User: I want to understand which surface of this target the antibody covers, and what makes the fit better or worse. The target is an OB-fold domain-containing protein from Cyanophyceae, annotated as an ATP-dependent RecD2 DNA helicase. The binder is an antibody Fv, with heavy-chain residues marked H: and light-chain residues L:, each chain numbered straight through from its first residue.
Target sequence: MSTPQSVTTQQVNATPQYETIAGVVERLTFHSEESGYTVARLTRPRTTDLTTIVGSFANIQPGQTLQLTGFWRDHPQHGPQFQVVNYLSLD
Starting antibody: VH: QVQLKQSDAELVKPGASVKISCKASGYVFGHDYMHWVKQKPEQGLDWIGYIDTFNLNAKYNEKFKDKVTLTADKSSSTASMHLNSLTSEDSAVYFCKRISGNRFYWGQGTTLTVSS VL: DILMTQSHKFMSTSVGDRVSITCKASQDISNKLAWYQQKPGRSPKVLIYSATSRVTGVPDRFTGSGSGTDFTLTISNVQSEDLTDYFCQQWYNLPLTFGVGTKLELK

Predicted structure:
């Protein structure tokens, strides 16, 4: 159940707002088997550019279809990334 | 509206330590990066580093890594910069700043004066 | 470190004039450059990001151009409130670095 949108373009000490995206892992840019920390590129429906996702994944491989919950943010050097909080394999 | 409110000006003696704080409001603290910048009169701006307010990891400009420690507290929506072993070279105005997409937010600045 | 060079520390102009402030990067930084305005005693304000994109609310007399290593901020029809400091900043690589600034003064 979604929370009513009472804030127009700004939030004042608001509850975190998460989005859900889905796509196919095209490749891993970095993956630590010890921690699960992963930077990967995702192909999404209705987009032409790959999406960079960052998060902790136990088992992630190119070709997997994932549903990801998290939020967008801009890395100071690398630009837009989707920070993953939770994920589900749809395979 | 997004606001970054910094702590008041500080006058301190050489050798001391100081904490400069930056309290955020108007957005979800903990979803992006907080940057810190040093400005000395007539010497321009130096980027000190940033803290990732999601995972609390910091990245430092090499020239400040032994001088500065960056922290953040999600419960108070506050980022802080700790400066140690102060000298007159640390006298400056310090800014916190936040970038979100094409929107740019700066704190009002905190003046630090290190004087014997 | 990427060095950002503004060749003129001071530039003289008159209200109504057109002035161009330059910034040169020591390596190709693509379009990863921002232009700032700073008035005395105030926080910096971003005018242009990604070399050419004007921040919402910035007057259209401010125009950014260039890519790679050579960048220009052009102010057409200079107003009295424009007589202040301008500097560039690259965000291509860490550490983030700034030009030393150009002060625009009344001729």
């Amino acid at each position: 159940m979604s929370t009513p949108q009472s804030v127009t373009t700004q939030q004042v000490n608001a509850t975190p707002q998460y989005e859900t995206i889905a796509g196919v892992v095209e490749r891993l840019t970095f993956h630590s088997e010890e921690s699960g920390y992963t930077v990967a590129r995702l192909t999404r429906p209705r987009t032409t550019d790959l999406t960079t996702i960052v998060g902790s994944f136990a088992n992630i491989q190119p070709g997997q279809t994932l549903q990801l919950t998290g939020f967008w943010r801009d890395h100071p050097q690398h630009g837009p990334q989707f920070q993953v909080v939770n994920y589900l394999s749809l395979d | 509206q997004v606001q970054l409110k910094q702590s008041d000006a500080e006058l301190v003696k050489p050798g001391a330590s100081v904490k400069i704080s930056c309290k955020a409001s108007g957005y979800v603290f903990g979803h992006d990066y907080m940057h810190w910048v040093k400005q000395k009169p007539e010497q321009g701006l130096d980027w000190i580093g940033y803290i990732d307010t999601f995972n609390l990891n910091a990245k430092y400009n090499e020239k400040f890594k032994d001088k500065v420690t960056l922290t953040a507290d999600k419960s108070s929506s506050t980022a802080s910069m700790h400066l140690n072993s102060l000298t007159s070279e640390d006298s400056a105005v310090y800014f916190c700043k936040r970038i979100s997409g094409n929107r740019f937010y700066w704190g009002q600045g905190t003046t630090l004066t290190v004087s014997s | 470190d990427i060095l950002m060079t503004q060749s003129h520390k001071f530039m003289s102009t008159s209200v109504g004039d057109r002035v161009s402030i330059t910034c040169k990067a020591s390596q190709d930084i693509s379009n990863k450059l921002a232009w700032y305005q700073q008035k005395p005693g105030r926080s910096p304000k971003v005018l242009i990001y990604s070399a050419t994109s004007r921040v919402t609310g910035v007057p259209d007399r401010f125009t950014g151009s260039g890519s790679g290593t050579d960048f220009t901020l052009t102010i057409s029809n200079v107003q009295s409130e424009d007589l202040t400091d301008y500097f560039c900043q690259q965000w291509y690589n860490l550490p983030l670095t700034f030009g030393v600034g150009t002060k625009l003064e009344l001729k």

Advisor: In the predicted complex, the antibody covers a loop at target N13–Y18, the strand residues F71, R73 and D74, the turn H75–Q77, and the neighbouring strand Q83–V85. It is a mixed surface: prolines P16 and P76, aromatic F71, and charged R73 and D74. The heavy chain does most of the work. H:V28 and H:H31 sit against P16, H:Y33, H:H35 and H:Y50 gather around P76, H:D52 forms a salt bridge with R73, and H:F54 covers F71 and Q83. From the light chain, L:N93 hydrogen-bonds to Q77. All of this is computed: a structure prediction model's interface score, not a laboratory assay, decides how each substitution is labelled.

User: The starting design is the first baseline, then. Trial 1 combines H:Y27G+Y33L+F54Y, all in the first two heavy-chain loops. Is that something I'd regret ordering, binding-wise?

Advisor: Probably; predicted binding gets worse, so the baseline stays. H:Y33 lies on R73, D74, H75 and P76, H:F54 covers F71 and Q83, and H:Y27 makes light contact with V12–A14. The model gives no reliable placement for the replacements. Y27G and Y33L both remove an aromatic ring, which may cost contact surface, but the trial can't divide the blame.

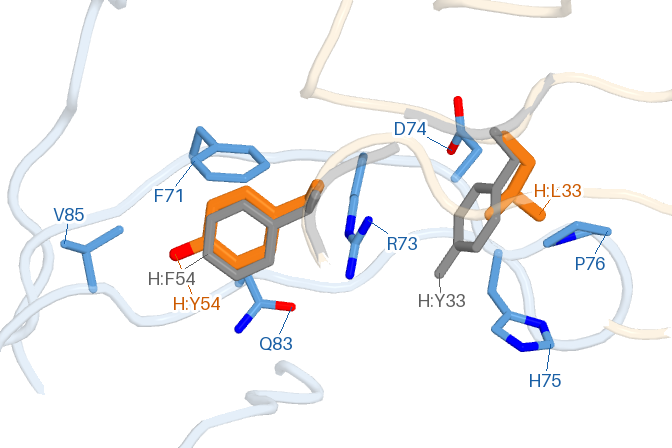
Trial 1, H:F54Y and H:Y33L laid onto the earlier design's pose, near target F71, R73, D74, H75, P76, Q83 and V85; old side chains are gray, new ones orange and target residues blue. Here and below, any dashes link polar atoms that lie close in one sampled model; a bond that most other predictions lack is treated as absent in the text.

User: Trial 2 is H:S100Y, in the third heavy-chain loop. Does it improve binding, or is it a liability?

Advisor: Neither; it's predicted to be neutral, and the baseline stays. H:S100 only grazes D74, and H:Y100 settles on nothing in the target. Little contact is at stake here, so a larger side chain probably has little to gain or lose.

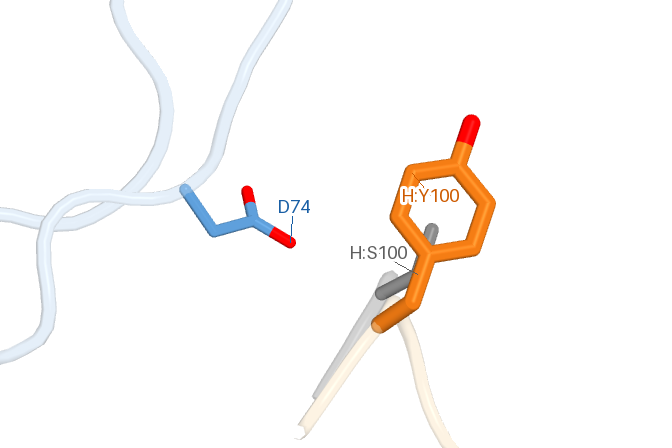
Trial 2, H:S100Y, with target D74.

User: Trial 3 is H:Y33E with L:Y92H+L94K. Should that combination be avoided?

Advisor: Yes, predicted binding drops, and the baseline is unchanged. H:Y33 covers R73 through P76, while L:Y92 and L:L94 lightly touch Q77. None of the new side chains is placed with confidence. H:Y33E swaps a broad ring for a charged chain, likely a poor match for P76, though the light-chain changes may contribute.

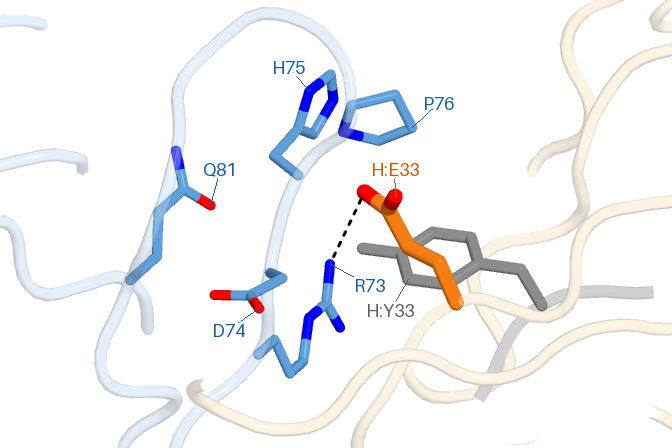
Trial 3, H:Y33E, with target R73, D74, H75, P76 and Q81.

User: Trial 4 is H:H35N+Y50H+D52Y. Would you expect it to destabilise the binder–target complex?

Advisor: Yes, the complex is likely destabilised, so the baseline holds. H:H35 and H:Y50 both rest on P76, and H:D52 pairs with R73. The variant's own contacts can't be read reliably. D52Y gives up the negative charge that answers R73, a plausible loss, but the three changes aren't separated.

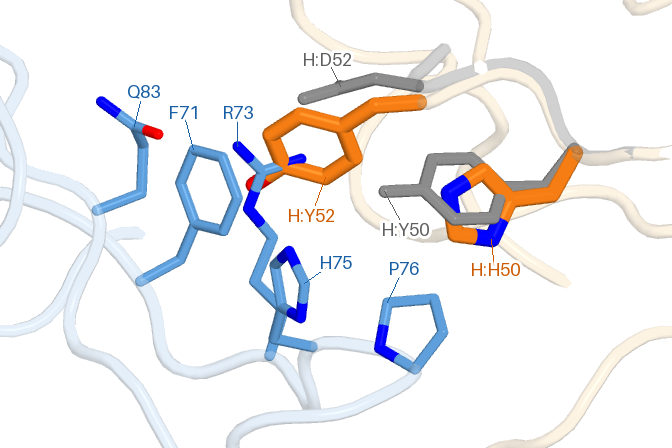
Trial 4, H:D52Y and H:Y50H laid onto the earlier design's pose, with target F71, R73, H75, P76 and Q83.

User: Trial 5 is H:G26E+G30T+Y50L. Could it weaken the interaction with the target?

Advisor: Yes, it likely weakens it, and the baseline stays. H:G26 and H:G30 have only slight contact, with Q10 and F71 respectively, whereas H:Y50 sits firmly on P76. The model is unsure where the new residues go. Leucine keeps position 50 greasy but loses the ring, which may matter against a proline; the glycine changes could also play a part.

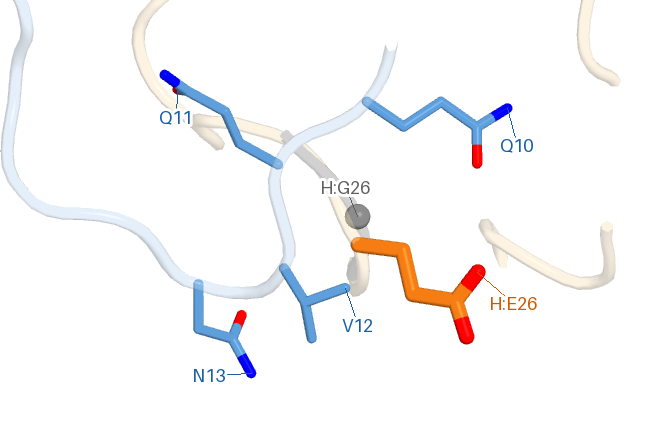
Trial 5, H:G26E laid onto the earlier design's pose, with target Q10, Q11, V12 and N13.

User: Trial 6 is H:G26A+Y27L+Y50E. Is it something I'd regret ordering?

Advisor: Probably; binding is predicted to get worse, and the baseline is kept. H:Y50 loses its ring again, this time to a negative charge that should suit P76 poorly. H:G26 and H:Y27 make only light contact, with Q10 and with V12–A14. As the variant's pose is uncertain, that explanation stays tentative.

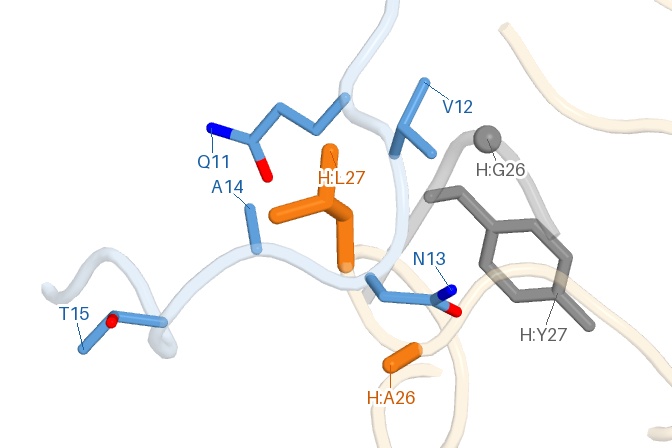
Trial 6, H:Y27L and H:G26A laid onto the earlier design's pose, with target Q11, V12, N13, A14 and T15.

User: Trial 7 is a single substitution, H:V28Y, in the first heavy-chain loop. Does it improve binding, or is it a liability?

Advisor: It improves predicted binding, by a large margin, and becomes the new baseline. H:V28 covers only P16; H:Y28 spreads over A14, T15 and P16. The bigger aromatic side chain probably gains by covering more of this loop. Since nothing else changes, the effect belongs to this substitution.

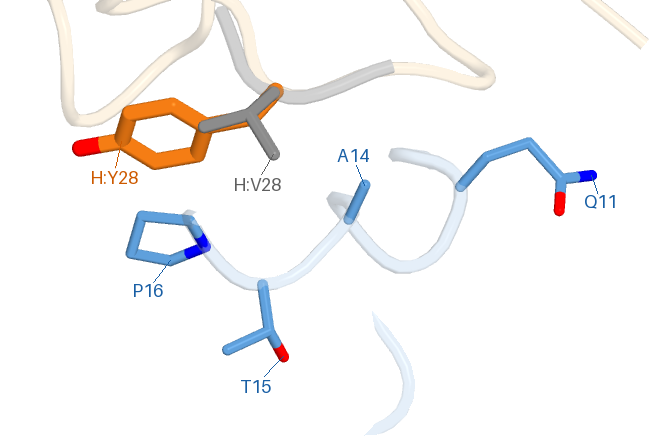
Trial 7, H:V28Y, with target Q11, A14, T15 and P16.

User: From that baseline, trial 8 is H:H31M+Y33F+F54Y. Should it be avoided?

Advisor: No, it boosts predicted binding, and it is carried forward. H:M31 keeps P16, Y18 and F71, and H:Y54 keeps F71, Q83 and V85. H:F33 keeps R73, H75 and P76 but lets go of D74. The contacts barely change, so they don't clearly explain the gain; less polar side chains at 31 and 33 may suit the prolines nearby.

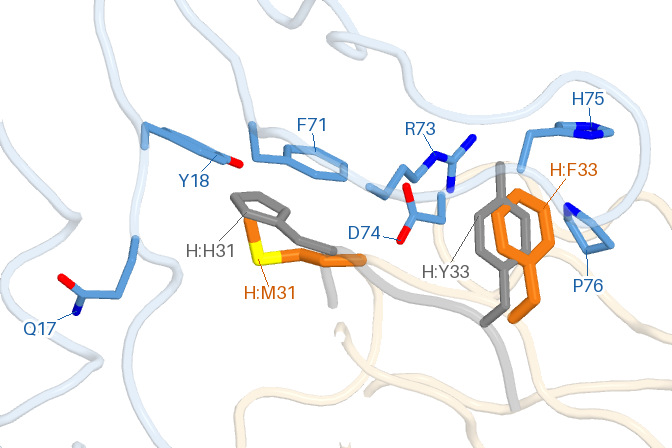
Trial 8, H:Y33F and H:H31M, with target Q17, Y18, F71, R73, D74, H75 and P76.

User: Trial 9 is H:G26Y+Y28W+D32G. Would you expect it to destabilise the complex?

Advisor: Yes, the complex is likely destabilised, so the trial 8 design remains the baseline. The predicted pose shifts: H:W28 loses A14, T15 and P16, and H:Y26 finds no lasting contact in place of glycine's light touch on Q11 and N13. Position 32 grazes R73 either way, and H:F33 picks up D74. Added bulk at 26 and 28 may crowd the loop, but which one matters isn't resolved.

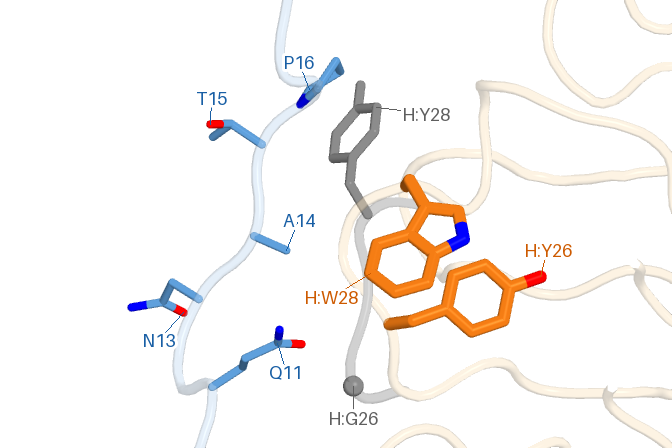
Trial 9, H:Y28W and H:G26Y, with target Q11, N13, A14, T15 and P16.

User: Trial 10 is H:Y54T alone, in the second heavy-chain loop. Could it weaken the interaction?

Advisor: Yes, it likely weakens it, and the baseline stands. H:Y54 covers F71, Q83 and V85. H:T54 gains a hydrogen bond to R73 and keeps Q83, but loses F71 and V85. The small side chain probably can't replace the surface the ring covered, and here a single substitution carries the whole effect.

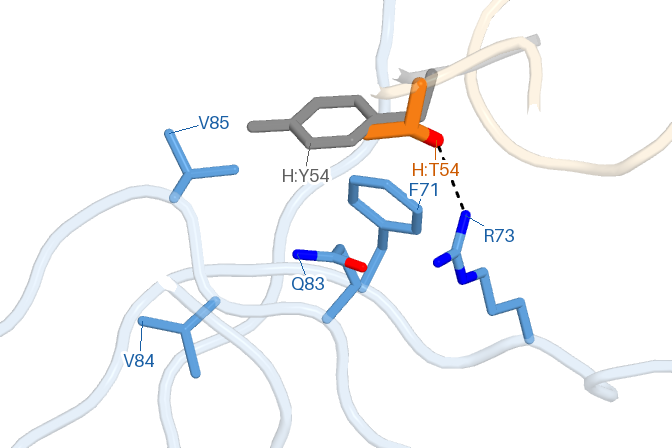
Trial 10, H:Y54T, with target F71, R73, Q83, V84 and V85.

User: Trial 11 is H:F33L+G101N with L:L94Y. Is it one I'd regret ordering, binding-wise?

Advisor: Probably; predicted binding gets much worse, and the baseline doesn't move. H:F33 lies on R73, H75 and P76, L:L94 on Q77, and H:G101 just reaches D74. The replacements have no dependable placement. Losing the ring at 33 is a reasonable suspect, but the other two changes can't be cleared.

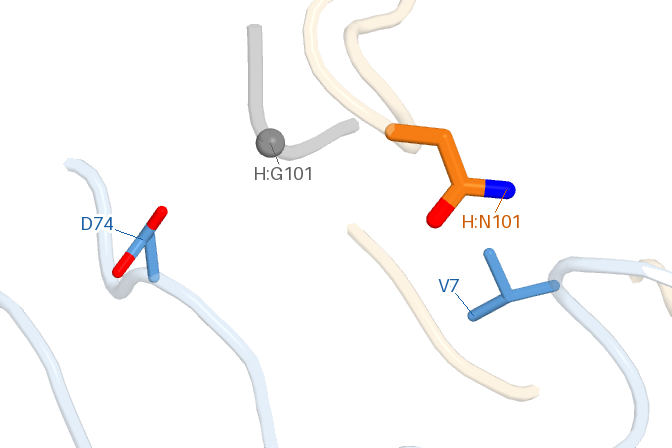
Trial 11, H:G101N laid onto the earlier design's pose, with target V7 and D74.

User: Trial 12 is H:K59M, at the edge of the second heavy-chain loop. Does it improve binding, or is it a liability?

Advisor: Neither; the prediction is neutral, and the baseline stays. H:K59 has only a glancing contact with Q77, and H:M59 has none that lasts. Trading charge for a greasy chain probably matters little where so little is touched.

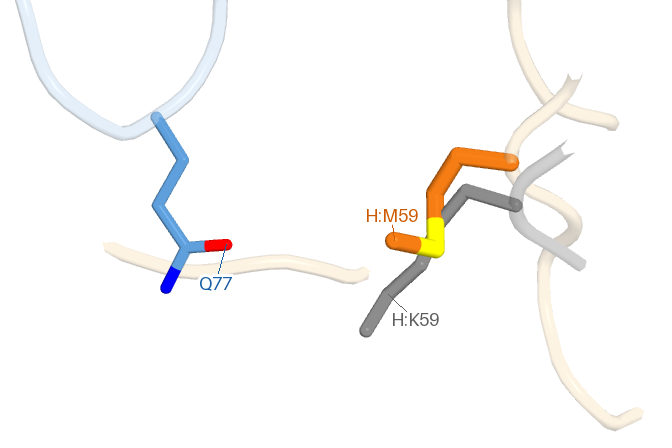
Trial 12, H:K59M, with target Q77.

User: Trial 13 is H:Y50F+S100D with L:N93K. Should it be avoided?

Advisor: No, it boosts predicted binding and becomes the new baseline. H:F50 stays on P76, so the ring is kept without its hydroxyl. H:S100 and L:N93 have no steady target contact in the current baseline, and neither do their replacements. The contacts therefore don't explain the gain, and no one substitution can claim it.

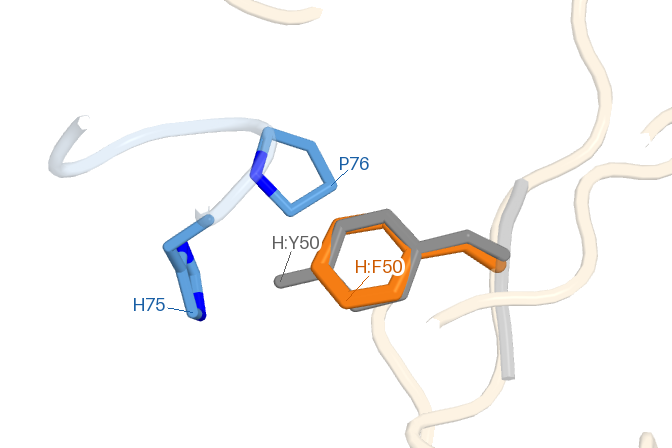
Trial 13, H:Y50F, with target H75 and P76.

User: Trial 14 is H:Y28R+F33E+Y54K. Would you expect it to destabilise the complex?

Advisor: Yes, the complex is likely destabilised, and strongly, so the baseline is retained. H:Y28 covers A14–P16 and also pairs backbone to backbone with N13; H:F33 covers R73, H75 and P76; H:Y54 covers F71, Q83 and V85. All three rings give way to charged chains, which likely suit these prolines and F71 less well. The new pose is unreliable, and the shares can't be split.

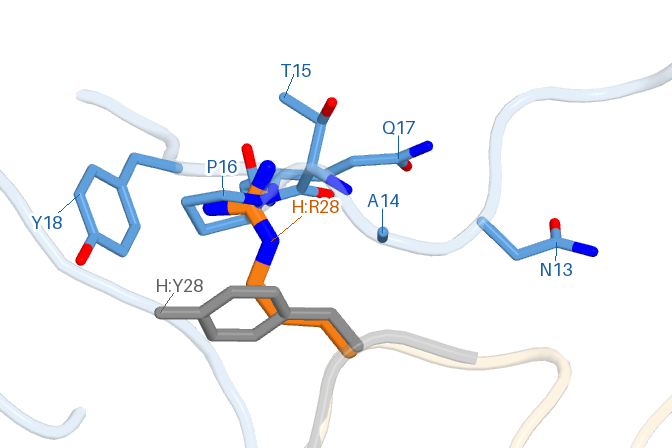
Trial 14, H:Y28R laid onto the earlier design's pose, with target N13, A14, T15, P16, Q17 and Y18.

User: Trial 15 is H:G26A+F33L with L:L94F. Could it weaken the interaction?

Advisor: Yes, it likely weakens it, by a large margin, and the baseline stays. The backbone of H:G26 hydrogen-bonds to N13, H:F33 covers R73, H75 and P76, and L:L94 rests on Q77. What replaces those contacts is unclear. Leucine at 33 again lacks the ring, a likely but unproven part of the loss.

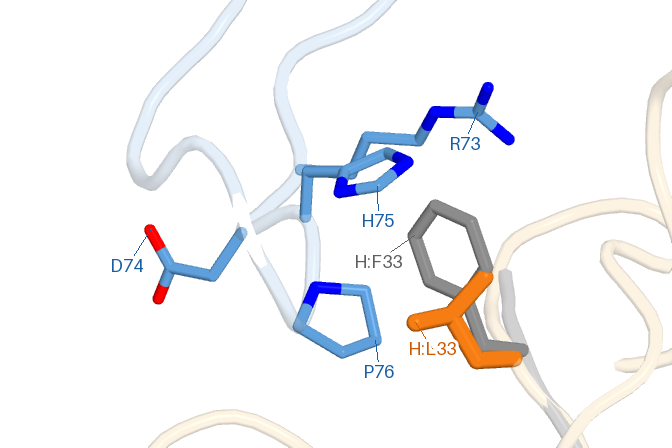
Trial 15, H:F33L laid onto the earlier design's pose, with target R73, D74, H75 and P76.

User: That is the last trial. Which design finishes best?

Advisor: The one from trial 13, carrying H:V28Y+H31M+Y33F+Y50F+F54Y+S100D and L:N93K. It is predicted to bind far better than the starting design, with moderate confidence in its interface.
Final design: VH: QVQLKQSDAELVKPGASVKISCKASGYYFGMDFMHWVKQKPEQGLDWIGFIDTYNLNAKYNEKFKDKVTLTADKSSSTASMHLNSLTSEDSAVYFCKRIDGNRFYWGQGTTLTVSS VL: DILMTQSHKFMSTSVGDRVSITCKASQDISNKLAWYQQKPGRSPKVLIYSATSRVTGVPDRFTGSGSGTDFTLTISNVQSEDLTDYFCQQWYKLPLTFGVGTKLELK

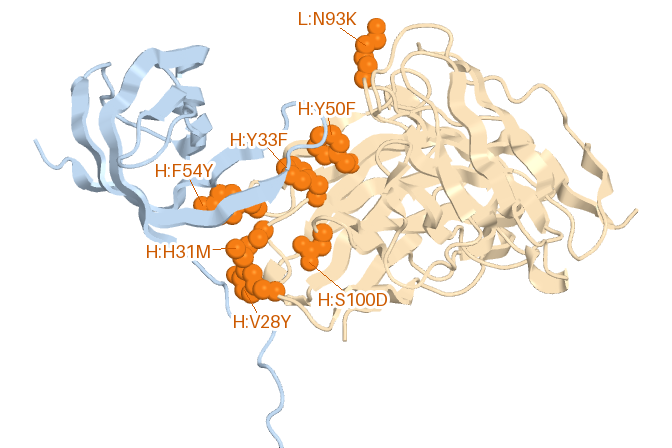
The whole final complex, with the target in pale blue, the binder in pale orange, and the side chains that differ from the start as orange spheres.

User: So what does this target want from a binder?

Advisor: The predictions favor aromatic side chains across the heavy chain's first two loops. The clearest case is H:28, where tyrosine alone brings a large gain over A14–P16; tryptophan and arginine there appear only in losing combinations. At H:54, a ring over F71, Q83 and V85 is favored: threonine alone loses, while phenylalanine and tyrosine both appear in good designs.

Around P76, phenylalanine or tyrosine serves at H:33 and H:50. Leucine and glutamate at either position, and histidine at 50, occur only in losing combinations, so avoiding them is sensible but not proven. Methionine is accepted at H:31, beside P16, Y18 and F71. Keeping H:D52 opposite R73 is a reasonable precaution, as is keeping H:G26 near N13, H:H35 on P76 and L:L94 on Q77; changes at all four lose, but always in company.

H:S100Y and H:K59M, each tested alone, are neutral, so those edge positions offer freedom rather than an obvious route to tighter predicted binding.